# Tuning a nanobody against a FeoA-like domain

The target was a FeoA-like domain from a Flammeovirga protein, a member of a family associated with bacterial ferrous iron transport. The site of interest spanned a helix, the neighboring strands and the loops around them.

Target sequence: MISLDTLPIGVVGIISEFSDKVVGSRLIELGLYPGKRIQVVRKAPFNGGLYIKSDKNAFAIGLTEAKSVFTTTD

Starting nanobody: QVQLQESGGGLVQAGGSLRLSCAASGQTSLIQAMGWFRQAPGKEREFVALITWSRGSTYYADSVQGRFTISRDNAETTVYLQMNSLKPEDTAVYYCAALLDARRPSSDDFVYWGQGTQVTVSS

Modelled complex:
């Protein structure tokens, strides 16, 4: 497993776990739940966060939050 | 290739309790998480509760936090949703979901849904 903040741009990951329950519950409500495909589209400069997409939805996420999202790549 | 059987829905007075069950069968070794979503008339389906298979971590929507408890049976692929302090706003069709790895080449489906069970909370 690797955290979302380390997932290379354009690489498809599958969400596996969250290390932060509050972040996890909030992301699940947005449709980002375990088993879902996720991809980093762009990284903001100066560690400003990530622009991510899942299916047809796109989101901005902070780096601290991204560190709590664990993915598998295959 | 996962089949889900739900039970436990019904009519209950506000403040009451219900317990939903969902049993999974088929290729259950592929499940990463199971949980519950609900859909009220005129609304989109919304997340309720989820439990992961890897570590048993539980997640809840803000609207049910502290009132609902998701659990699973270690010996069987079954999840339960204990719903306490029910409110009329909880009235919905509750769907069990099994969440699988989305990268499998033979299937684009990574969510299997039950048929849904009606929960009606009267005031």
């Amino acid at each position: 497993m690797i955290s979302l903040d380390t997932l290379p741009i354009g690489v498809v990951g599958i969400i596996s776990e969250f290390s932060d329950k509050v972040v996890g519950s909030r992301l699940i409500e947005l449709g980002l739940y375990p088993g879902k495909r996720i991809q980093v589209v762009r990284k903001a400069p100066f560690n400003g966060g990530l622009y991510i997409k899942s299916d047809k939805n796109a989101f901005a996420i902070g780096l601290t939050e991204a560190k709590s999202v664990f993915t598998t790549t295959d | 290739q996962v089949q889900l059987q739900e039970s436990g829905g019904g009519l209950v007075q506000a403040g009451g309790s219900l317990r939903l069950s969902c049993a999974a069968s088929g290729q259950t070794s592929l499940i990463q998480a199971m949980g519950w979503f609900r859909q009220a008339p005129g609304k989109e389906r919304e997340f309720v509760a989820l439990i992961t298979w890897s570590r048993g971590s539980t997640y809840y929507a803000d609207s049910v936090q502290g009132r609902f408890t998701i659990s699973r049976d270690n010996a069987e692929t079954t999840v339960y949703l204990q719903m306490n302090s029910l409110k009329p706003e909880d009235t919905a069709v509750y769907y069990c979901a099994a969440l699988l790895d989305a990268r499998r080449p033979s299937s684009d489906d990574f969510v299997y849904w039950g048929q849904g069970t009606q929960v009606t909370v009267s005031s």

On the target, the helix presented K21, G24, S25, I28 and E29. A loop through Y33 and P34 led into the strand residues G35 to R37, with I14 to F18 nearby.

Every structure here was predicted, and every effect reflects a computed interface score rather than a measurement. Each mutant was built on the best design so far, the current lead, and compared with it. Numbering is sequential along each chain, and residues below belong to the nanobody unless marked as the target's.

## The target's helix and the P34 loop

The first mutant carried Y59->E in CDR2, the second of the nanobody's three binding loops. The tyrosine had rested against target F18, K21, G24 and I28 and hydrogen-bonded to the F18 backbone. The mutant scored far below the starting design, and no reliable binding pose emerged. Glutamate probably covered too little of the helix while putting a charge against nonpolar surface.

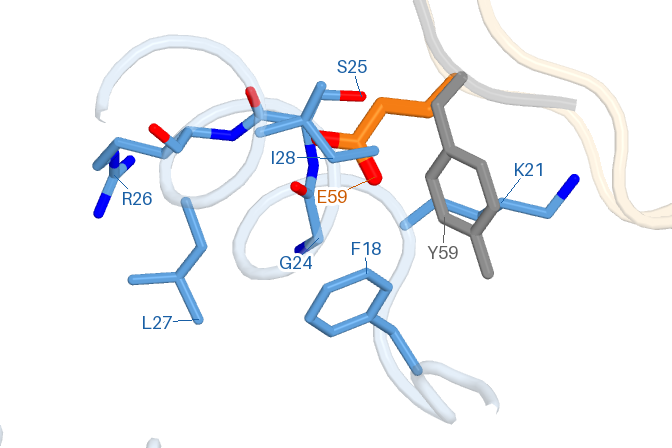
Y59->E laid onto the earlier pose, with the old side chain gray, the new one orange and target residues including F18, K21, G24 and I28 blue. The close-ups each come from a single predicted structure, whose polar contacts are dashed; the text follows the consensus of the predictions, so the two can differ.

In CDR1, A33->S added a hydroxyl to an alanine that sat against target P34. It scored about level with the starting design and was set aside. Serine only grazed the proline, but T52 now met it and Y59 hydrogen-bonded to target E17, perhaps an even trade.

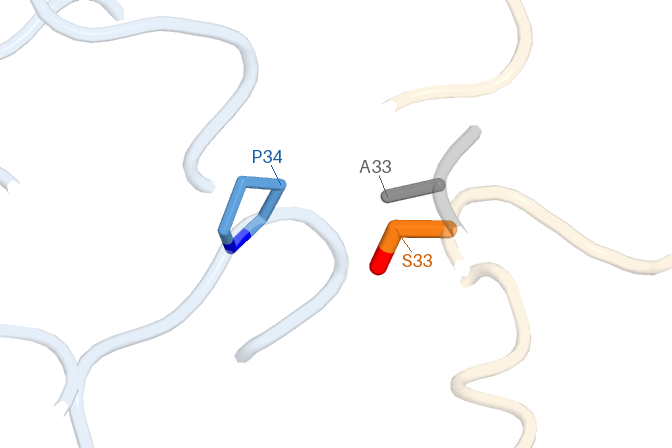
A33->S beside target P34.

## CDR3 around target Y33 and G35

F110->N replaced a CDR3 phenylalanine that had no lasting contact with the target. This mutant scored above the starting design and became the current lead. The asparagine hydrogen-bonded to the backbone of target G35, and S54 settled against target E17. A small amide likely suited this spot because it could pair with a backbone group, as a phenyl ring could not.

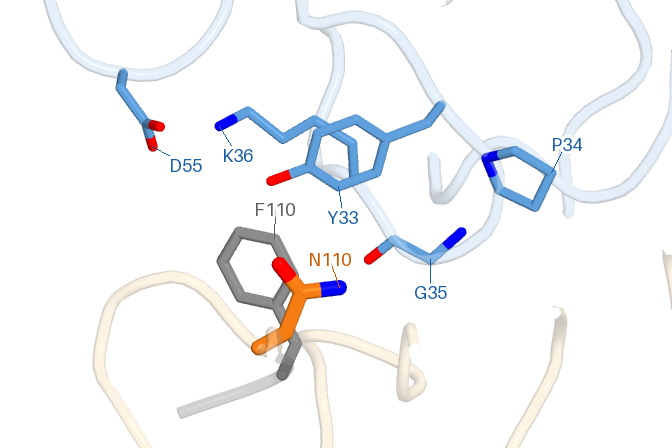
F110->N with target Y33, P34, G35, K36 and D55.

Next, L99->I moved the branch point of a CDR3 side chain lying against target Y33. The score hardly moved, so leucine stayed. Isoleucine met the same ring, as might be expected of a similar hydrophobic residue. Elsewhere, T52 gained contact with target P34, while A33, L50 and S54 lost some packing.

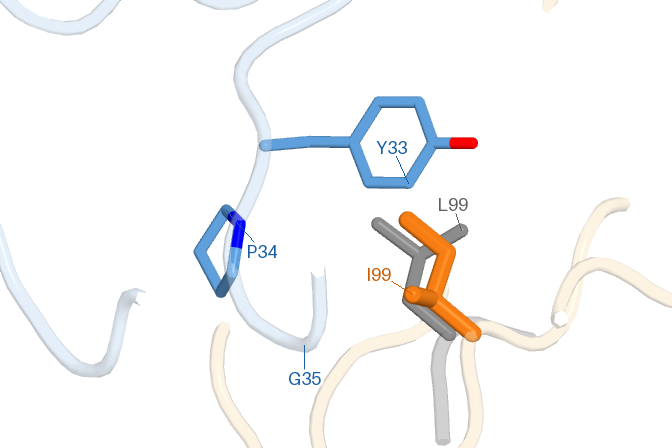
L99->I near target Y33, P34 and G35.

V111 also leaned on target Y33, and V111->Y gave it a much larger side chain. The result scored below the current lead. Tyrosine kept that contact and others formed, including a salt bridge from R55 to target E17. However, A33 and L50 came away from target P34 and I28, respectively, and S54 lost its hydrogen bond. The extra bulk may have nudged the nanobody out of position.

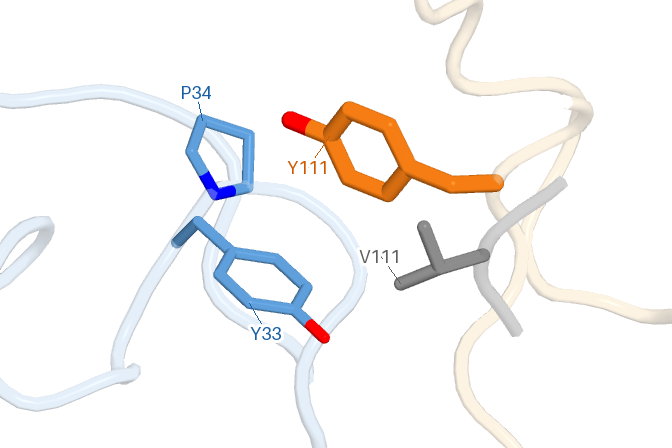
V111->Y next to target Y33 and P34.

## The charged edges of the interface

One mutant combined Q32->T, S57->K and A102->E, one in each CDR. Q32 had touched target P34 and G35, S57 had hydrogen-bonded to target E17, and the A102 backbone had bonded to target G35 and R37. Together they scored on a par with the current lead and were not kept.

T32 bonded to the backbone of target P34, and E102 formed a salt bridge with target K36 but sat near the like-charged target D55. Target E17 gained packing from K57 and a salt bridge from R55, while losing hydrogen bonds from positions 52, 54 and 57. Gains and losses plausibly cancelled.

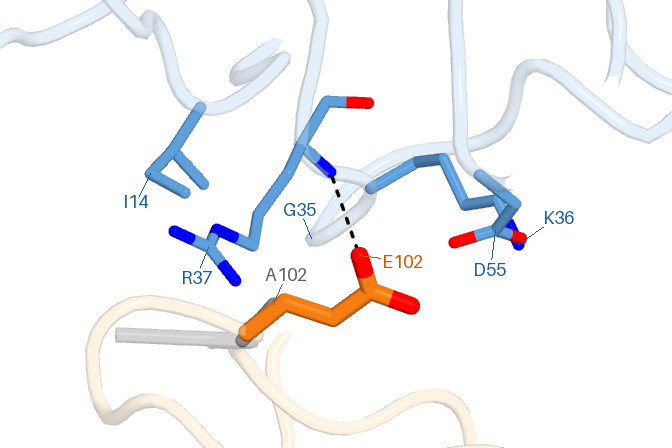
A102->E among target I14, G35, K36, R37 and D55.

D109->E lengthened an acidic CDR3 residue that made no consistent target contact. It scored neither clearly above nor below the current lead, which stayed in place. Glutamate found no partner either, presumably explaining the indifference.

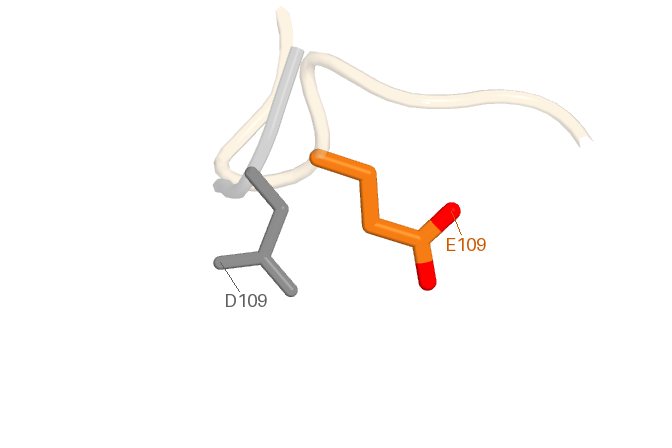
D109->E, with no target residue close enough to be drawn.

## CDR2 over target I28

Y59->E was then tried with N110 present, again replacing the ring that lay across target F18 and the helix. It scored far below the current lead and gave no dependable pose. The hydrogen bond from N110 apparently could not make up for the missing tyrosine.

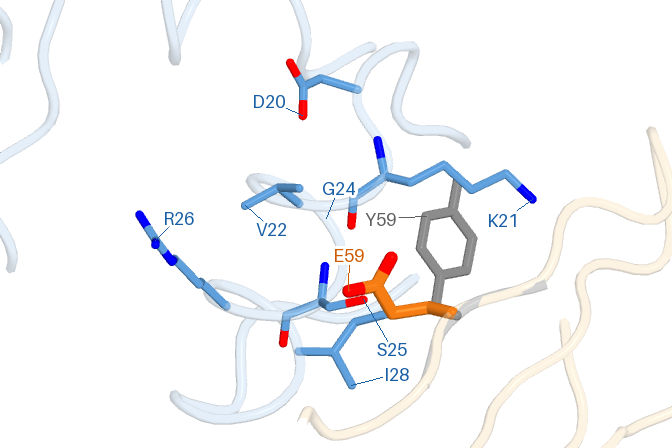
Y59->E laid onto the earlier pose, near target K21, G24, S25 and I28.

L50->W arrived together with L100->I. In CDR2, L50 had nestled against target I28 and P34, whereas L100 in CDR3 only brushed target G35. The pair scored far below the current lead, and the complex could not be placed with confidence. Tryptophan may have been too large for the space, though neither mutation was tested alone.

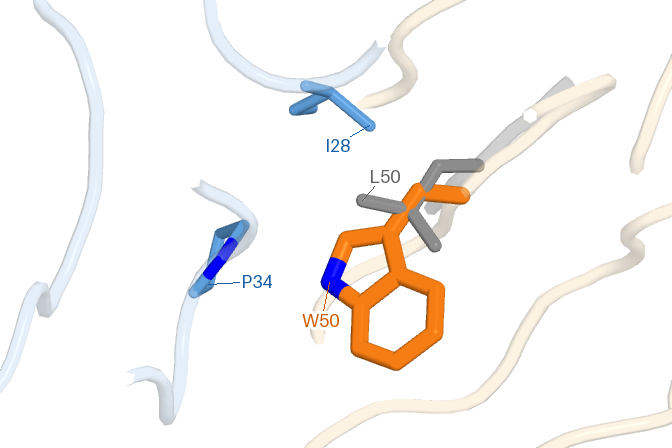
L50->W with target I28 and P34.

The same two leucines took on charges in L50->K and L100->E. Here too the score fell far below the current lead's, with no convincing pose. Burying lysine against nonpolar target I28 and P34 would likely be costly, but position 100 changed in both mutants and could share the blame.

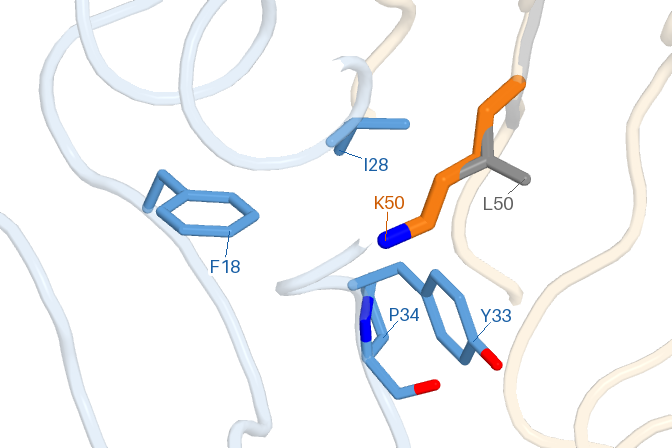
L50->K laid onto the earlier pose, with target F18, I28, Y33 and P34.

## CDR1 and CDR3 along the strands

A102->L and N110->Q enlarged two CDR3 residues that hydrogen-bonded to the backbone of target G35, with A102 also holding target R37. This mutant scored below the current lead. Those bonds disappeared, and both new residues merely skimmed the surface. Backbone hydrogen bonds need precise spacing, which either longer side chain might have upset.

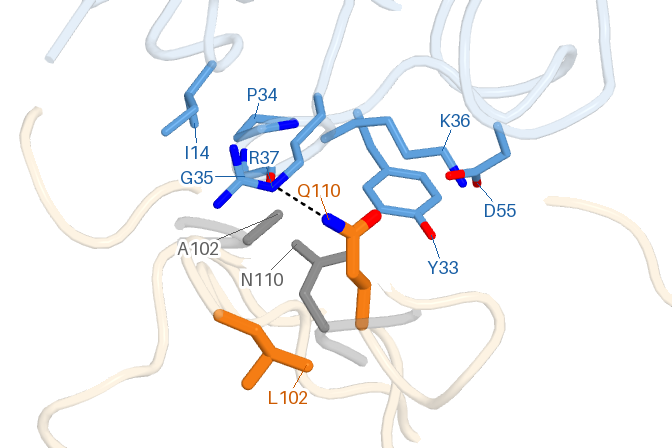
N110->Q and A102->L near target Y33, G35, K36 and R37.

Q32->Y was combined with two earlier mutations, A33->S and L99->I. Q32 had contacted target P34 and G35, A33 target P34, and L99 target Y33. The trio scored far above the current lead and took its place.

Y32 kept glutamine's contacts and extended to target I14 and S16, hydrogen-bonding to the latter. S33 bonded to the backbone of target P34, I99 reached target G35 as well as Y33, and framework F37 met target Y33. Since the other two mutations had been neutral individually, the tyrosine's broad reach is a tempting explanation, but the three may have worked together.

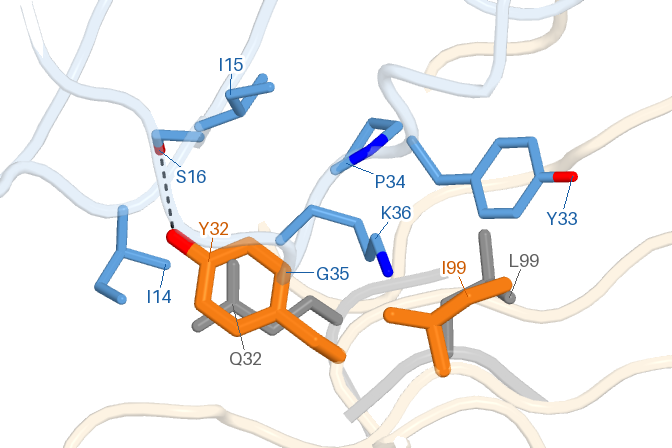
Q32->Y and L99->I with target I14, S16, Y33, P34 and G35.

The next mutant made the reversions Y32->Q and I99->L and added N110->Y. Y32 had spanned target I14, S16, P34 and G35, I99 had touched target Y33 and G35, and N110 had bonded to that glycine. Its score landed far below the current lead's. Q32 made only glancing contact, and positions 99 and 110 both let go of target G35. Y110 lay against target K36 and hydrogen-bonded to target D55, seemingly too little compensation.

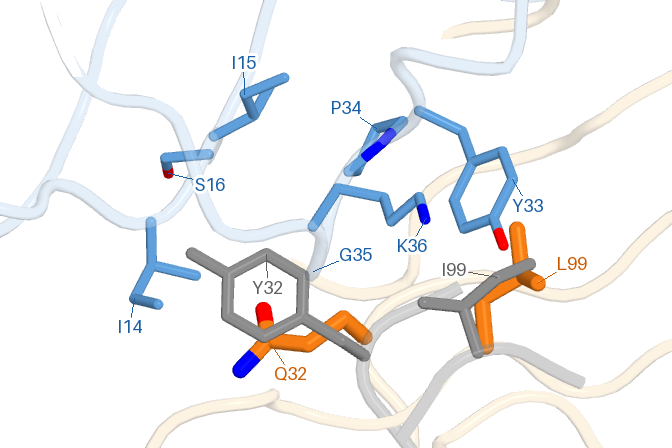
Y32->Q and I99->L beside target I14, S16, Y33, P34 and G35.

## The fringes of CDR3 and CDR2

P105->I exchanged a CDR3 proline that scarcely reached target R37. Scoring above the current lead, it was carried forward. Isoleucine touched that arginine just as lightly, so the contacts did not explain the gain. Removing proline's backbone constraint may have let the loop relax.

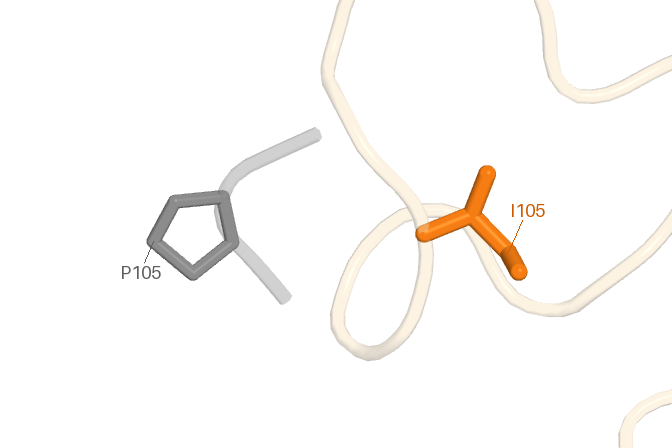
P105->I with the old binder laid onto the new pose and no target residue close enough to be drawn.

In CDR2, W53->L and S54->R changed a tryptophan with no stable target contact and a serine hydrogen-bonded to target E17. The double mutant scored above the current lead and succeeded it. Neither new side chain held the target steadily, and T52 and R55 lost hydrogen bonds to target E17, while Y32 gained one to the backbone of target S16. That bond, or extra positive charge near the glutamate, might have helped, but the cause remained unclear.

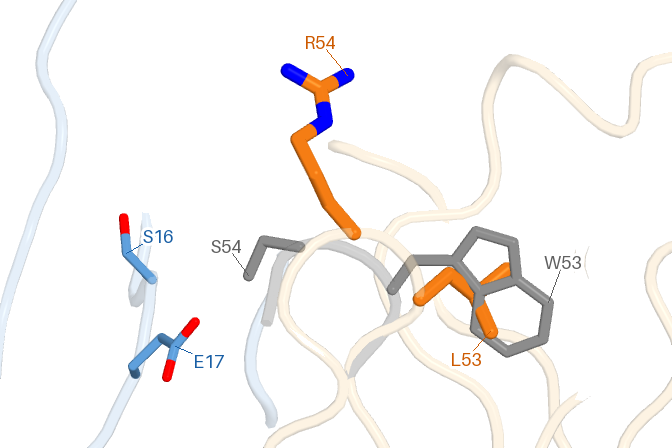
S54->R and W53->L near target S16 and E17.

## Around target G35 and the helix

Y32->Q and I99->L were next joined by N110->F. All three outgoing residues had contacted target G35, with Y32 also covering target I14, S16 and P34, and I99 target Y33. This combination scored far below the current lead. Q32 bonded to target G35 but no longer reached the strand at S16, L99 kept only target Y33, and F110 found no steady partner. A new salt bridge from D109 to target K36, close to the like-charged target D55, apparently could not offset these losses.

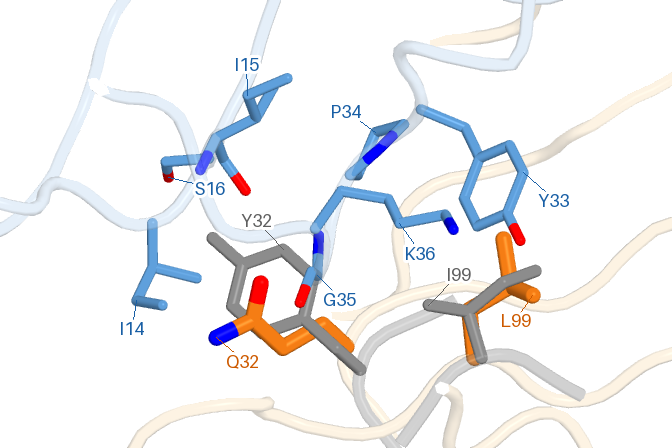
Y32->Q and I99->L with target I14 to S16 and Y33 to K36.

Y59->L and N110->T altered the ring lying on the target's helix and the amide bonded to target G35. The mutant scored below the current lead. Leucine preserved the packing but could not hydrogen-bond to the backbone of target F18, and threonine lost the bond to target G35 and only grazed K36. Either loss could have mattered. The retained packing may explain why a pose survived with leucine at position 59 but not with glutamate.

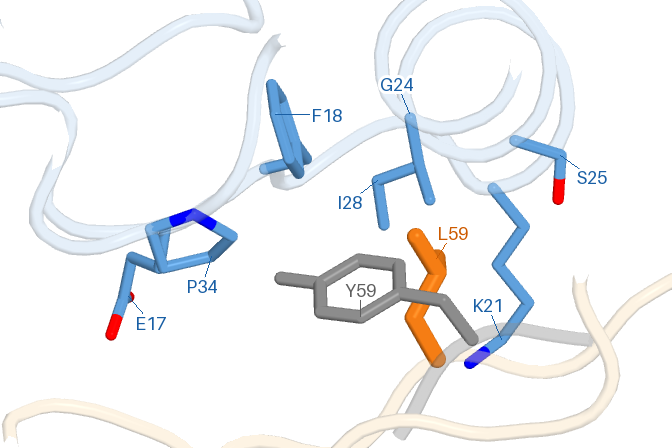
Y59->L among target F18, K21, G24, S25 and I28.

## The interface as a whole

The best design was the lead established by W53->L and S54->R, which also carried Q32->Y, A33->S, L99->I, P105->I and F110->N. It scored far above the starting nanobody, with a confidently predicted interface.

Final nanobody: QVQLQESGGGLVQAGGSLRLSCAASGQTSLIYSMGWFRQAPGKEREFVALITLRRGSTYYADSVQGRFTISRDNAETTVYLQMNSLKPEDTAVYYCAAILDARRISSDDNVYWGQGTQVTVSS

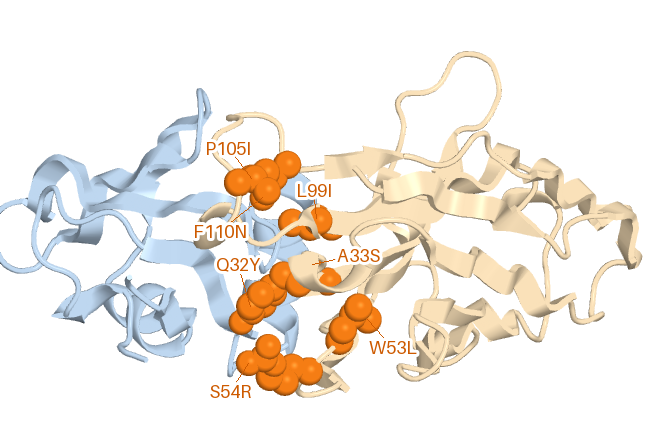
The whole final complex, with the target pale blue, the nanobody pale orange and side chains that differ from the start as orange spheres.

The predictions favored close nonpolar packing combined with hydrogen bonds to the target's backbone. Tyrosine supplied both at position 59, over the helix, and at position 32, across the strands, where it arrived with S33 and I99. Moderate aliphatic side chains suited position 50, against target I28 and P34, and positions 99 and 111, against target Y33. Beside target G35, the favored arrangement was asparagine at 110 with a small alanine at 102. I105 and the L53/R54 pair were also preferred, for less obvious reasons.

The predictions argued against glutamate at 59, a bulky ring at 111 and phenylalanine at 110. On the evidence of combined mutations only, they also disfavored bulk or charge at 50, enlarging 102 and 110, and giving up Y32, I99 and N110 together.